User: The target is a Roadblock/LC7 domain-containing protein: MIWMMDGGALSLGFDKDQIGWAYRNAKEAEALLTVAREAQSAMVSQELVERALAKSFSAFLKLTSCTLILDPQGQVAQAQVAPRNLVMKFTNLYKKCLSAVREGRLSNLDSLKVGELLNSACLSIIDSVLVSCQ

The starting nanobody, numbered sequentially along its chain, is: QVQLVESGGGLVRPGGSLRLSCAASGSSVRFGDMGWYRQAPGKQRELVARINILDYPIYADSVKGRFTISRDNAKNAVYLQMNSLKPEDTAVYYCNARRYPGGRRDYWGQGTQVTVSS

Backbone model:
Amino acid sequence: MIWMMDGGALSLGFDKDQIGWAYRNAKEAEALLTVAREAQSAMVSQELVERALAKSFSAFLKLTSCTLILDPQGQVAQAQVAPRNLVMKFTNLYKKCLSAVREGRLSNLDSLKVGELLNSACLSIIDSVLVSCQ
Amino acid sequence: QVQLVESGGGLVRPGGSLRLSCAASGSSVRFGDMGWYRQAPGKQRELVARINILDYPIYADSVKGRFTISRDNAKNAVYLQMNSLKPEDTAVYYCNARRYPGGRRDYWGQGTQVTVSS
């Protein structure tokens, strides 16, 4: 917890419960994608992928609300894994993923890959927070 | 079967530069995160630099401003440009990669020696 607890840590933004909540939501997204892979209907599979995207985004939003303690000039009060440019990158990826899936032009396999991409990015960010807190 | 192969280590004088490379064999595997760790004799392995799935880098405080991590997703490769090298940077440098689709799996290279000596 180097940057979260002492000498610049985000003590207000990162605790075990918030990281745990984010991780649980990312695991729920993973479970939805697993079910979507086995779905008999393309429409059901697409609905499950959309729900997984929403879960991945919810997990990310919780993490970013914990890491966006910045002064008016963008100076980081604590070291963090989710700076402004990372937040923009993830949000833009989410919007692209959701739009692509909703347009209905992707194969079921490609829709699953889109869902897996977003959730993998979410897990990657959670892991970056965990590495930074050691 | 995925193997990570490091290269670019060697002996260099203080103030010098080295560029480490790490490439994955088993080309069907796509990694989310890639990075570098190092271990000096008698010390624990420590993070040097890591780049996440969104190409966001993290650096250890001791190397910020001197080292730069980058990746080439088409080649499944990660690089570490090390400038202004110090004797304290002497260690075995290990490549690490993490795969997310289908679970979290860590892969480690065998290491490459970097020696900074006057």
């Amino acid at each position: 917890m180097i940057w979260m607890m002492d000498g610049g840590a985000l003590s207000l933004g990162f605790d075990k419960d918030q990281i745990g909540w984010a991780y649980r939501n990312a695991k729920e997204a993973e479970a939805l994608l697993t079910v979507a892979r086995e779905a008999q209907s393309a429409m059901v599979s697409q609905e499950l992928v959309e729900r997984a995207l929403a879960k991945s985004f919810s997990a990310f939003l919780k993490l970013t609300s914990c890491t966006l303690i910045l002064d008016p000039q963008g100076q980081v009060a604590q070291a963090q894994v989710a700076p402004r440019n990372l937040v923009m990158k993830f949000t833009n990826l989410y919007k692209k993923c959701l739009s692509a899936v909703r347009e209905g032009r992707l194969s079921n396999l490609d829709s699953l890959k889109v869902g897996e991409l977003l959730n993998s990015a979410c897990l990657s960010i959670i892991d970056s927070v965990l590495v930074s807190c050691q | 079967q995925v193997q990570l192969v490091e290269s670019g280590g060697g002996l260099v004088r203080p103030g010098g530069s080295l560029r480490l490379s790490c490439a994955a064999s088993g080309s069907s595997v796509r990694f989310g995160d890639m990075g570098w760790y190092r271990q000096a004799p008698g010390k624990q392995r420590e993070l040097v630099a890591r780049i996440n799935i969104l190409d966001y880098p993290i650096y250890a405080d001791s190397v910020k401003g001197r080292f730069t991590i980058s990746r080439d997703n088409a080649k499944n490769a990660v690089y570490l440009q090390m400038n202004s090298l110090k004797p304290e940077d002497t260690a075995v440098y290990y490549c690490n990669a993490r795969r997310y689709p289908g679970g979290r799996r860590d892969y480690w290279g065998q290491g490459t020696q970097v020696t900074v000596s006057s």

Where does it sit?

Reply: On a helical surface. Its CDR2 residues Ile53 and Leu54 cover a largely hydrophobic patch around target Phe90 and Ala121. CDR1 Asp33 hydrogen-bonds to target Ser124, while CDR3 Arg98, Tyr100 and Arg104 engage target Asp127. All structures and binding effects here are computed, not measured.

User: In which direction does D33S/Y100F push binding?

Reply: Sharply downward, by prediction, leaving no reliable pose. Asp33 and Tyr100 donate or accept hydrogen bonds at target Ser124 and Asp127, respectively, and disturbing both may be too costly.

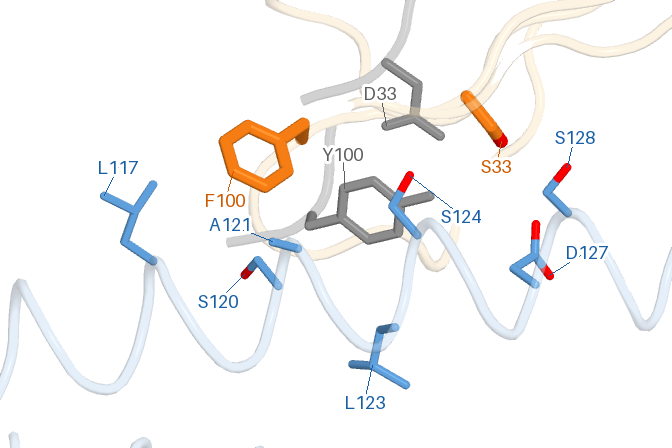
D33S/Y100F near target Ser124 and Asp127, with old side chains gray, new ones orange and target residues blue. Dashes in these pictures mark polar contacts in a single prediction; only those that persist from model to model count as bonds in the text.

User: Should I prioritize I58V/P101A?

Reply: Yes; predicted binding rises, making this the working design. Binder residue 58 trades target Ser128 for Val131, and Ala101 rests against target Glu116, whereas proline only grazed Ser120. Either could help, although Ile53 loses target Ser120 and Ser124.

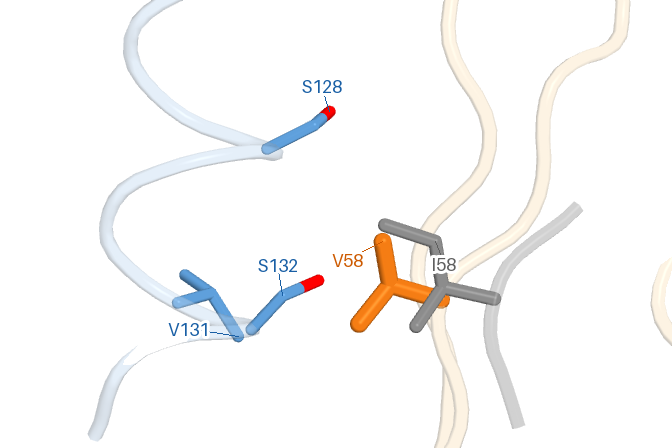
I58V beside target Ser128, Val131 and Ser132.

User: Claim: N52S/Y100F and the working design bind about equally. True or false?

Reply: False; the variant is predicted to bind far worse and cannot be placed confidently. Asn52 only skims target Ser124 and Ile125, so losing Tyr100's bond to target Asp127 is a suspect, though unproven.

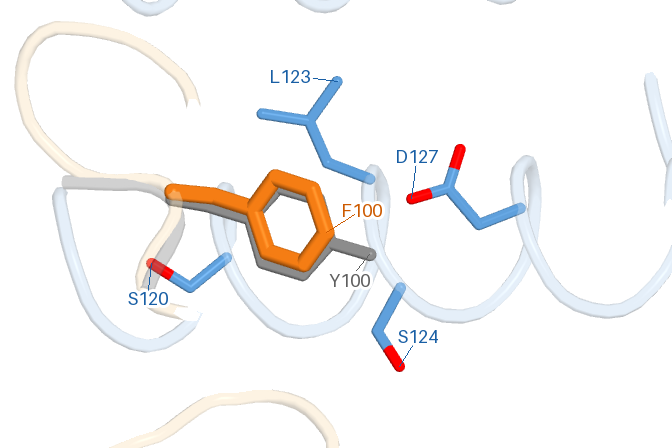
Y100F overlaid on the earlier pose, near target Leu123 and Asp127.

User: Is D33N/A101P expected to keep, gain or lose binding?

Reply: Likely to lose heavily, with no dependable pose. Asparagine removes a negative charge near target Asp127, but may alter the bond to target Ser124. Restoring proline may also sacrifice Ala101's contact with target Glu116.

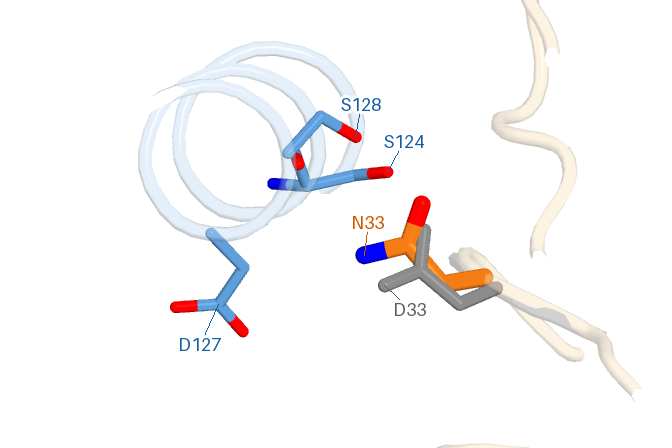
D33N overlaid on the earlier pose, near target Ser124 and Asp127.

User: Which way does D33R/I53S push binding?

Reply: Far downward in the prediction, and no pose is convincing. Arginine puts a long cation where aspartate bonds to target Ser124, while serine removes the hydrophobic bulk lying against target Leu117 and Ala121.

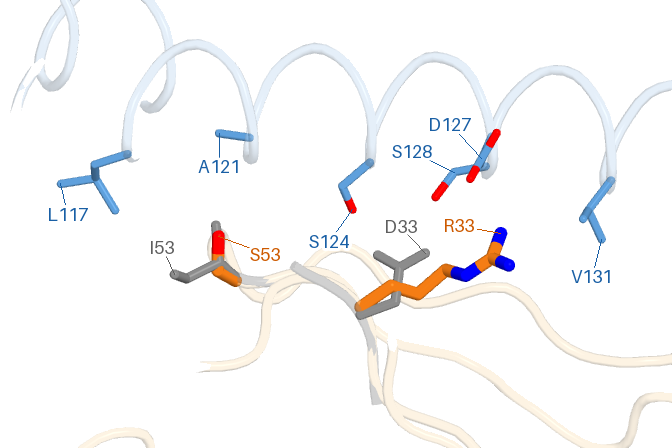
D33R/I53S overlaid on the earlier pose, near target Leu117, Ala121 and Ser124.

User: Does G32L/N52S deserve priority?

Reply: Yes; modelled binding improves, and both mutations carry forward. Leu32 makes no lasting target contact and Ser52, like asparagine, only brushes the surface. However, Phe31 now meets target Leu117 and Ile53 regains target Ser120, suggesting an indirect effect on loop shape.

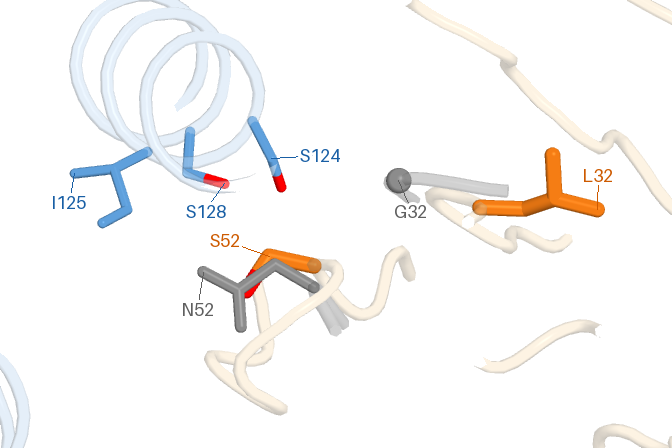
G32L/N52S with target Ser124, Ile125 and Ser128.

User: True or false: I53V/L54F leaves binding about the same.

Reply: False; predicted binding is far worse, without a trustworthy pose. Valine shortens a side chain nestled against target Ser120, Ala121 and Ser124, while phenylalanine may crowd Leu54's spot beside target Phe90.

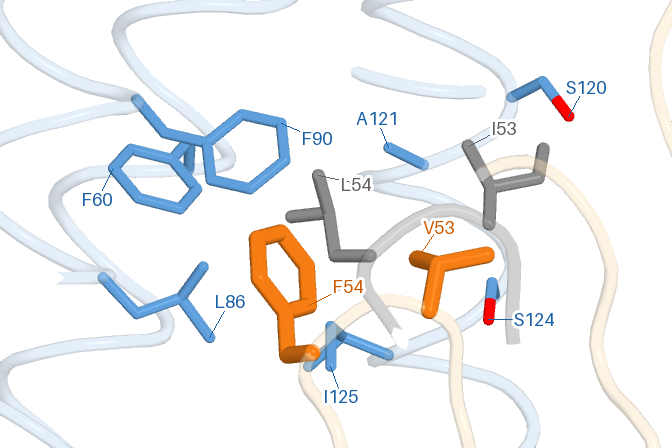
I53V/L54F among target Phe90, Ala121 and Ser124.

User: Would L54Y/Y56V keep, gain or lose binding?

Reply: It is expected to lose a great deal. The pose shifts, and Tyr54 meets target Phe90 and Ile125 but lacks leucine's contact with target Ala121 and backbone hydrogen bond to target Lys89. Binder residue 56 is marginal before and after, so the larger side chain at 54 seems the likelier cause.

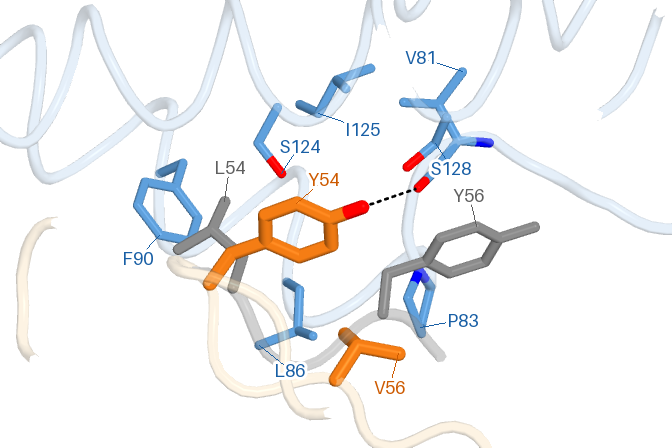
L54Y/Y56V near target Pro83, Phe90 and Ile125.

User: Where does L54F/A101Y send binding?

Reply: Steeply downward, as modelled, with no settled placement. Aromatic rings replace Leu54, against target Phe90 and Ala121, and little Ala101, against target Glu116. Either may be too bulky.

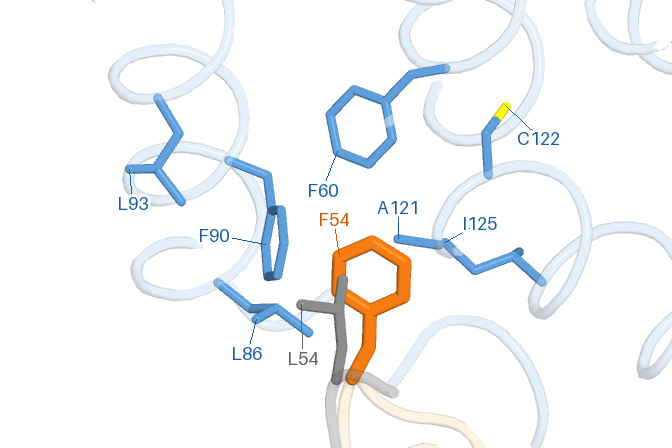
L54F among target Phe90, Leu93 and Ala121.

User: Should I prioritize F31S/Y100F?

Reply: No particular reason; predicted binding is about unchanged, and the working design stays. Ser31 retains only a trace of Phe31's contact with target Leu117. Phe100 loses the hydrogen bond to target Asp127 but preserves the ring's packing, so the hydroxyl appears dispensable here, despite the earlier losses involving Y100F.

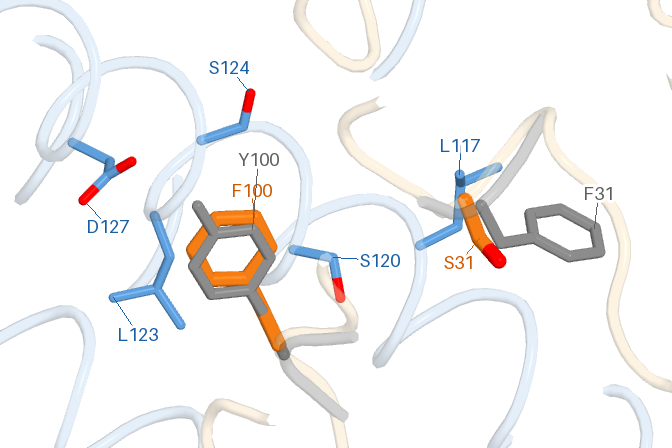
F31S/Y100F near target Leu117, Leu123 and Asp127.

User: Claim: D33S/L54Y matches the working design. True or false?

Reply: False; it is computed to bind far worse, with no credible pose. This step disturbs both Asp33's bond to target Ser124 and Leu54's fit against target Phe90 and Ala121, so the blame cannot be apportioned.

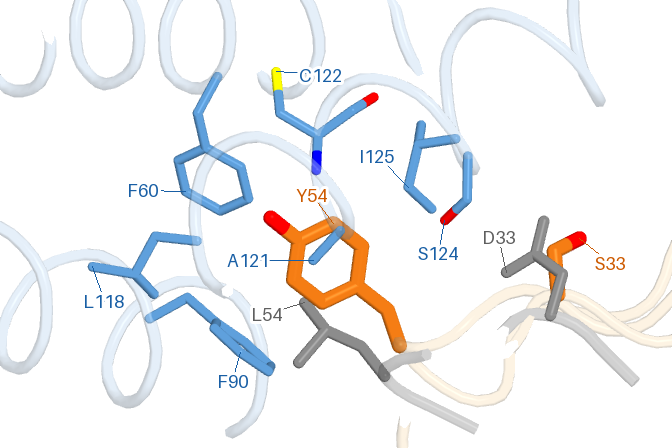
D33S/L54Y near target Phe90, Ala121 and Ser124.

User: Is S52E/I53H likely to keep, gain or lose binding?

Reply: A large loss is predicted, and the placement becomes uncertain. Glutamate adds length and charge where Ser52 skims target Ser124 and Ser128. Histidine's polar ring may suit the surface around target Ala121 less well than isoleucine does.

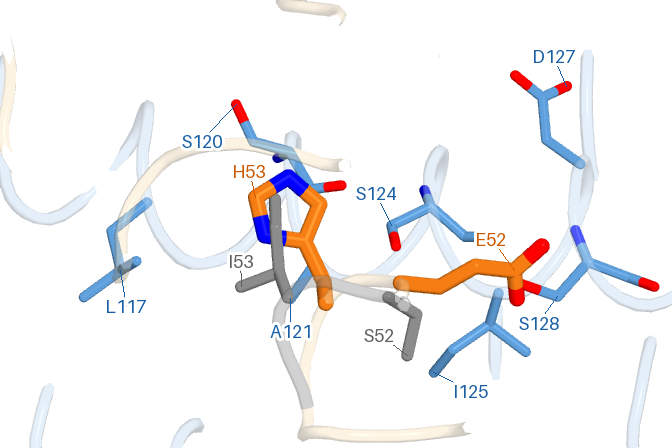
S52E/I53H overlaid on the earlier pose, near target Ala121, Ser124 and Ser128.

User: In which direction does S52N/Y100T move binding?

Reply: Strongly downward, by prediction, with no reliable pose. Threonine probably cannot span target Ser120, Leu123, Ser124 and Asp127 as tyrosine does, though restoring asparagine at lightly contacting binder position 52 may also matter.

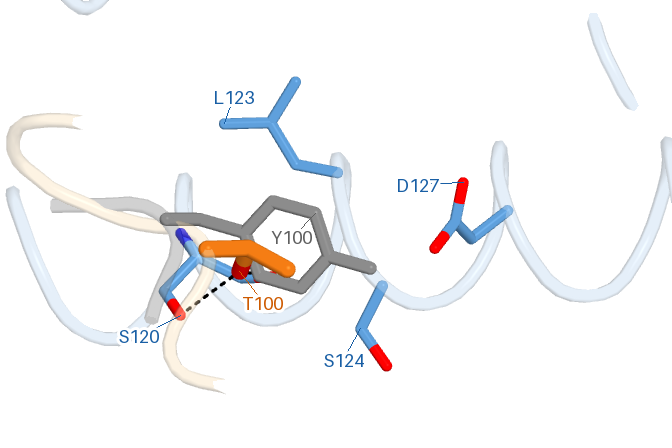
Y100T beside target Ser120, Leu123 and Asp127.

User: Is S52E/Y100I worth prioritizing?

Reply: No; expected binding falls sharply, and no clear pose emerges. Isoleucine is hydrophobic but lacks the flat ring that Tyr100 lays against target Leu123 and its neighbours. Glutamate replacing the small Ser52 could also be responsible.

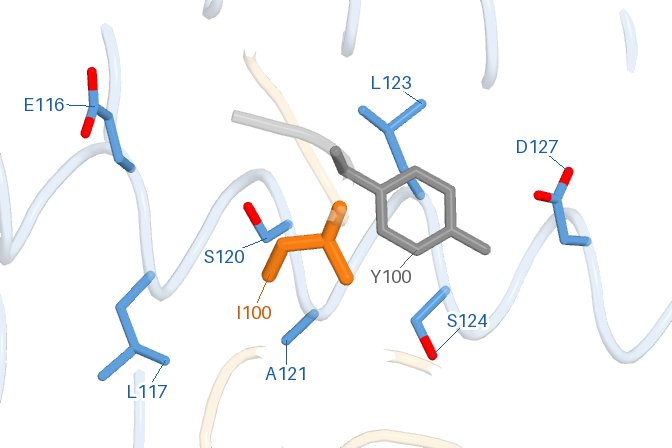
Y100I overlaid on the earlier pose, near target Leu123, Ser124 and Asp127.

User: True or false: Y56T/V58I binds about as well as the working design.

Reply: False; it is predicted to bind better and becomes the working design. Thr56 grazes target Lys89, where tyrosine had no stable contact, and residue 58 loses its faint touch on target Ser132. The benefit may be indirect: Phe31 gains target Lys113, and Gly102 takes over Gly103's backbone bond to target Glu30, although Tyr100 leaves target Ser120.

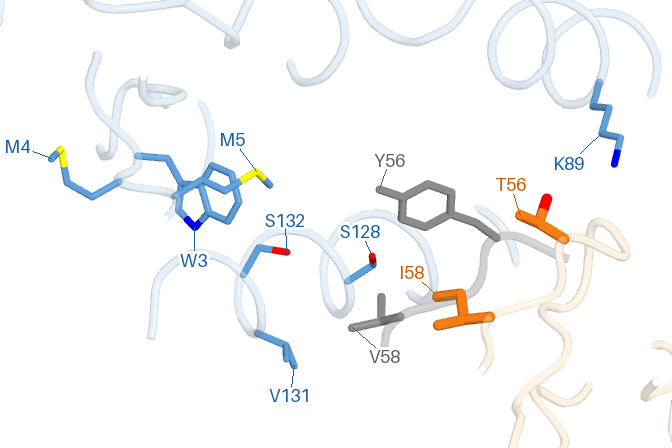
Y56T/V58I with target Lys89, Val131 and Ser132.

User: Should S52N/R99D keep, gain or lose binding?

Reply: It is expected to lose a lot. Binder residue 52 still touches only lightly, Asp99 loses arginine's slight contact with target Glu116, and Ala101 and Phe31 release target Glu116 and Lys113, respectively. Tyr100 does regain target Ser120. Repulsion between the new aspartate and that glutamate is plausible, but not isolated.

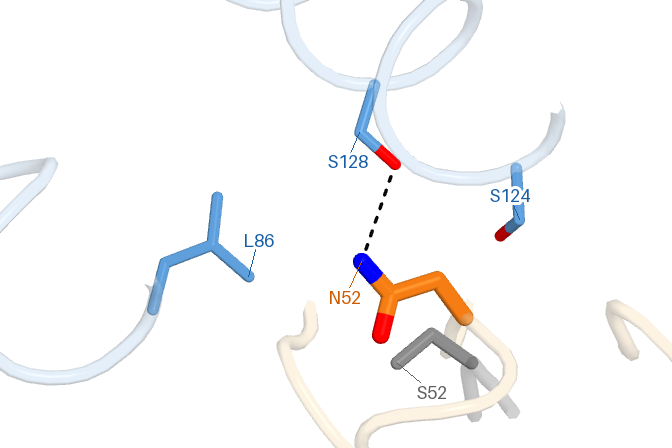
S52N near target Leu86, Ser124 and Ser128.

User: Which way does F31V/Y100F move binding?

Reply: Downward, as modelled. Val31 keeps target Leu117 but not Lys113, and Phe100 cannot hydrogen-bond to target Asp127. The pose shifts, adding some CDR2 packing but breaking Leu54's backbone bond to target Lys89. Together these losses may outweigh the gains.

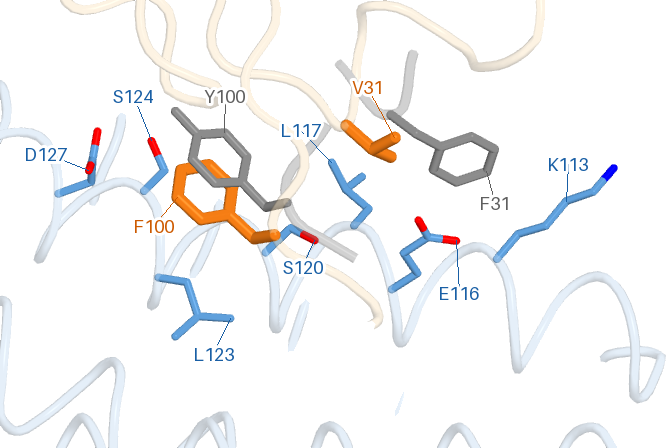
F31V/Y100F near target Lys113, Leu117 and Asp127.

User: Should Y100E/G102F be a priority?

Reply: No; predicted binding drops steeply, leaving no convincing pose. Glutamate replaces the packing ring with a charge that could repel target Asp127, and phenylalanine may distort the backbone where Gly102 bonds to target Glu30.

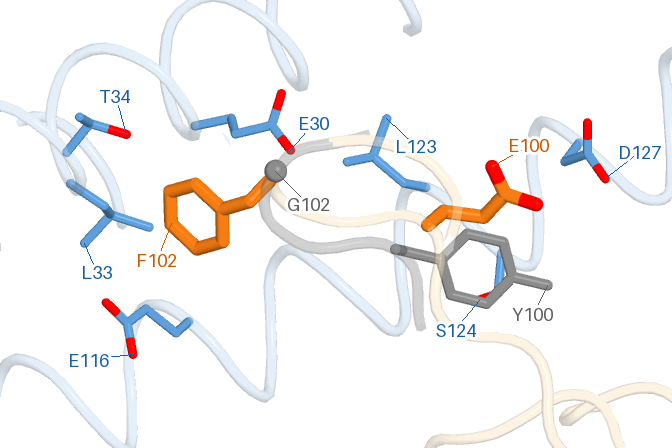
Y100E/G102F near target Glu30, Leu123 and Asp127.

User: Which design comes out best?

Reply: The one carrying G32L/N52S/Y56T/P101A, with Ile58 restored. It is predicted to bind far better than the start, with moderate confidence in its interface: QVQLVESGGGLVRPGGSLRLSCAASGSSVRFLDMGWYRQAPGKQRELVARISILDTPIYADSVKGRFTISRDNAKNAVYLQMNSLKPEDTAVYYCNARRYAGGRRDYWGQGTQVTVSS

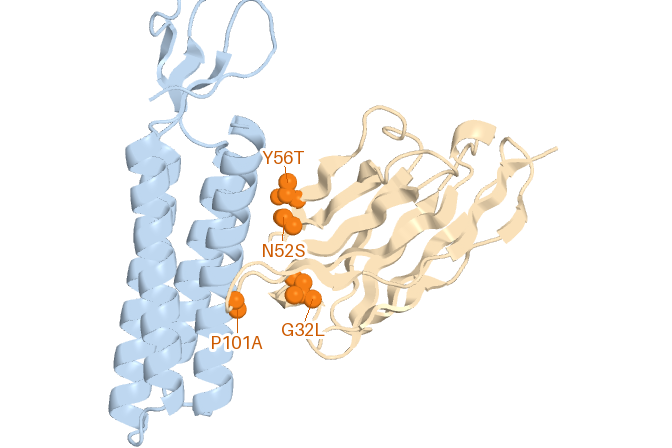
The final complex, with target pale blue, binder pale orange and side chains differing from the start as orange spheres.

User: What does this target want from a binder?

Reply: The predictions favor aliphatic Ile53 and Leu54 against target Ala121, with Leu54 also meeting target Phe90 and bonding through its backbone to target Lys89. They favor Asp33 bonding to target Ser124, an aromatic ring at binder position 100 beside target Leu123, and Arg98 and Arg104 forming salt bridges with target Asp127.

Around that core, the best design has Phe31 on target Lys113 and Leu117, small Ser52 and Thr56, and compact Ala101 and Gly102 meeting target Glu116 and Glu30. The predictions argue against aromatics at binder position 54, replacing Asp33 or Ile53, removing the ring at 100, and acids at 52, 99 or 100. Because every step pairs two mutations, these single-position preferences remain inferences.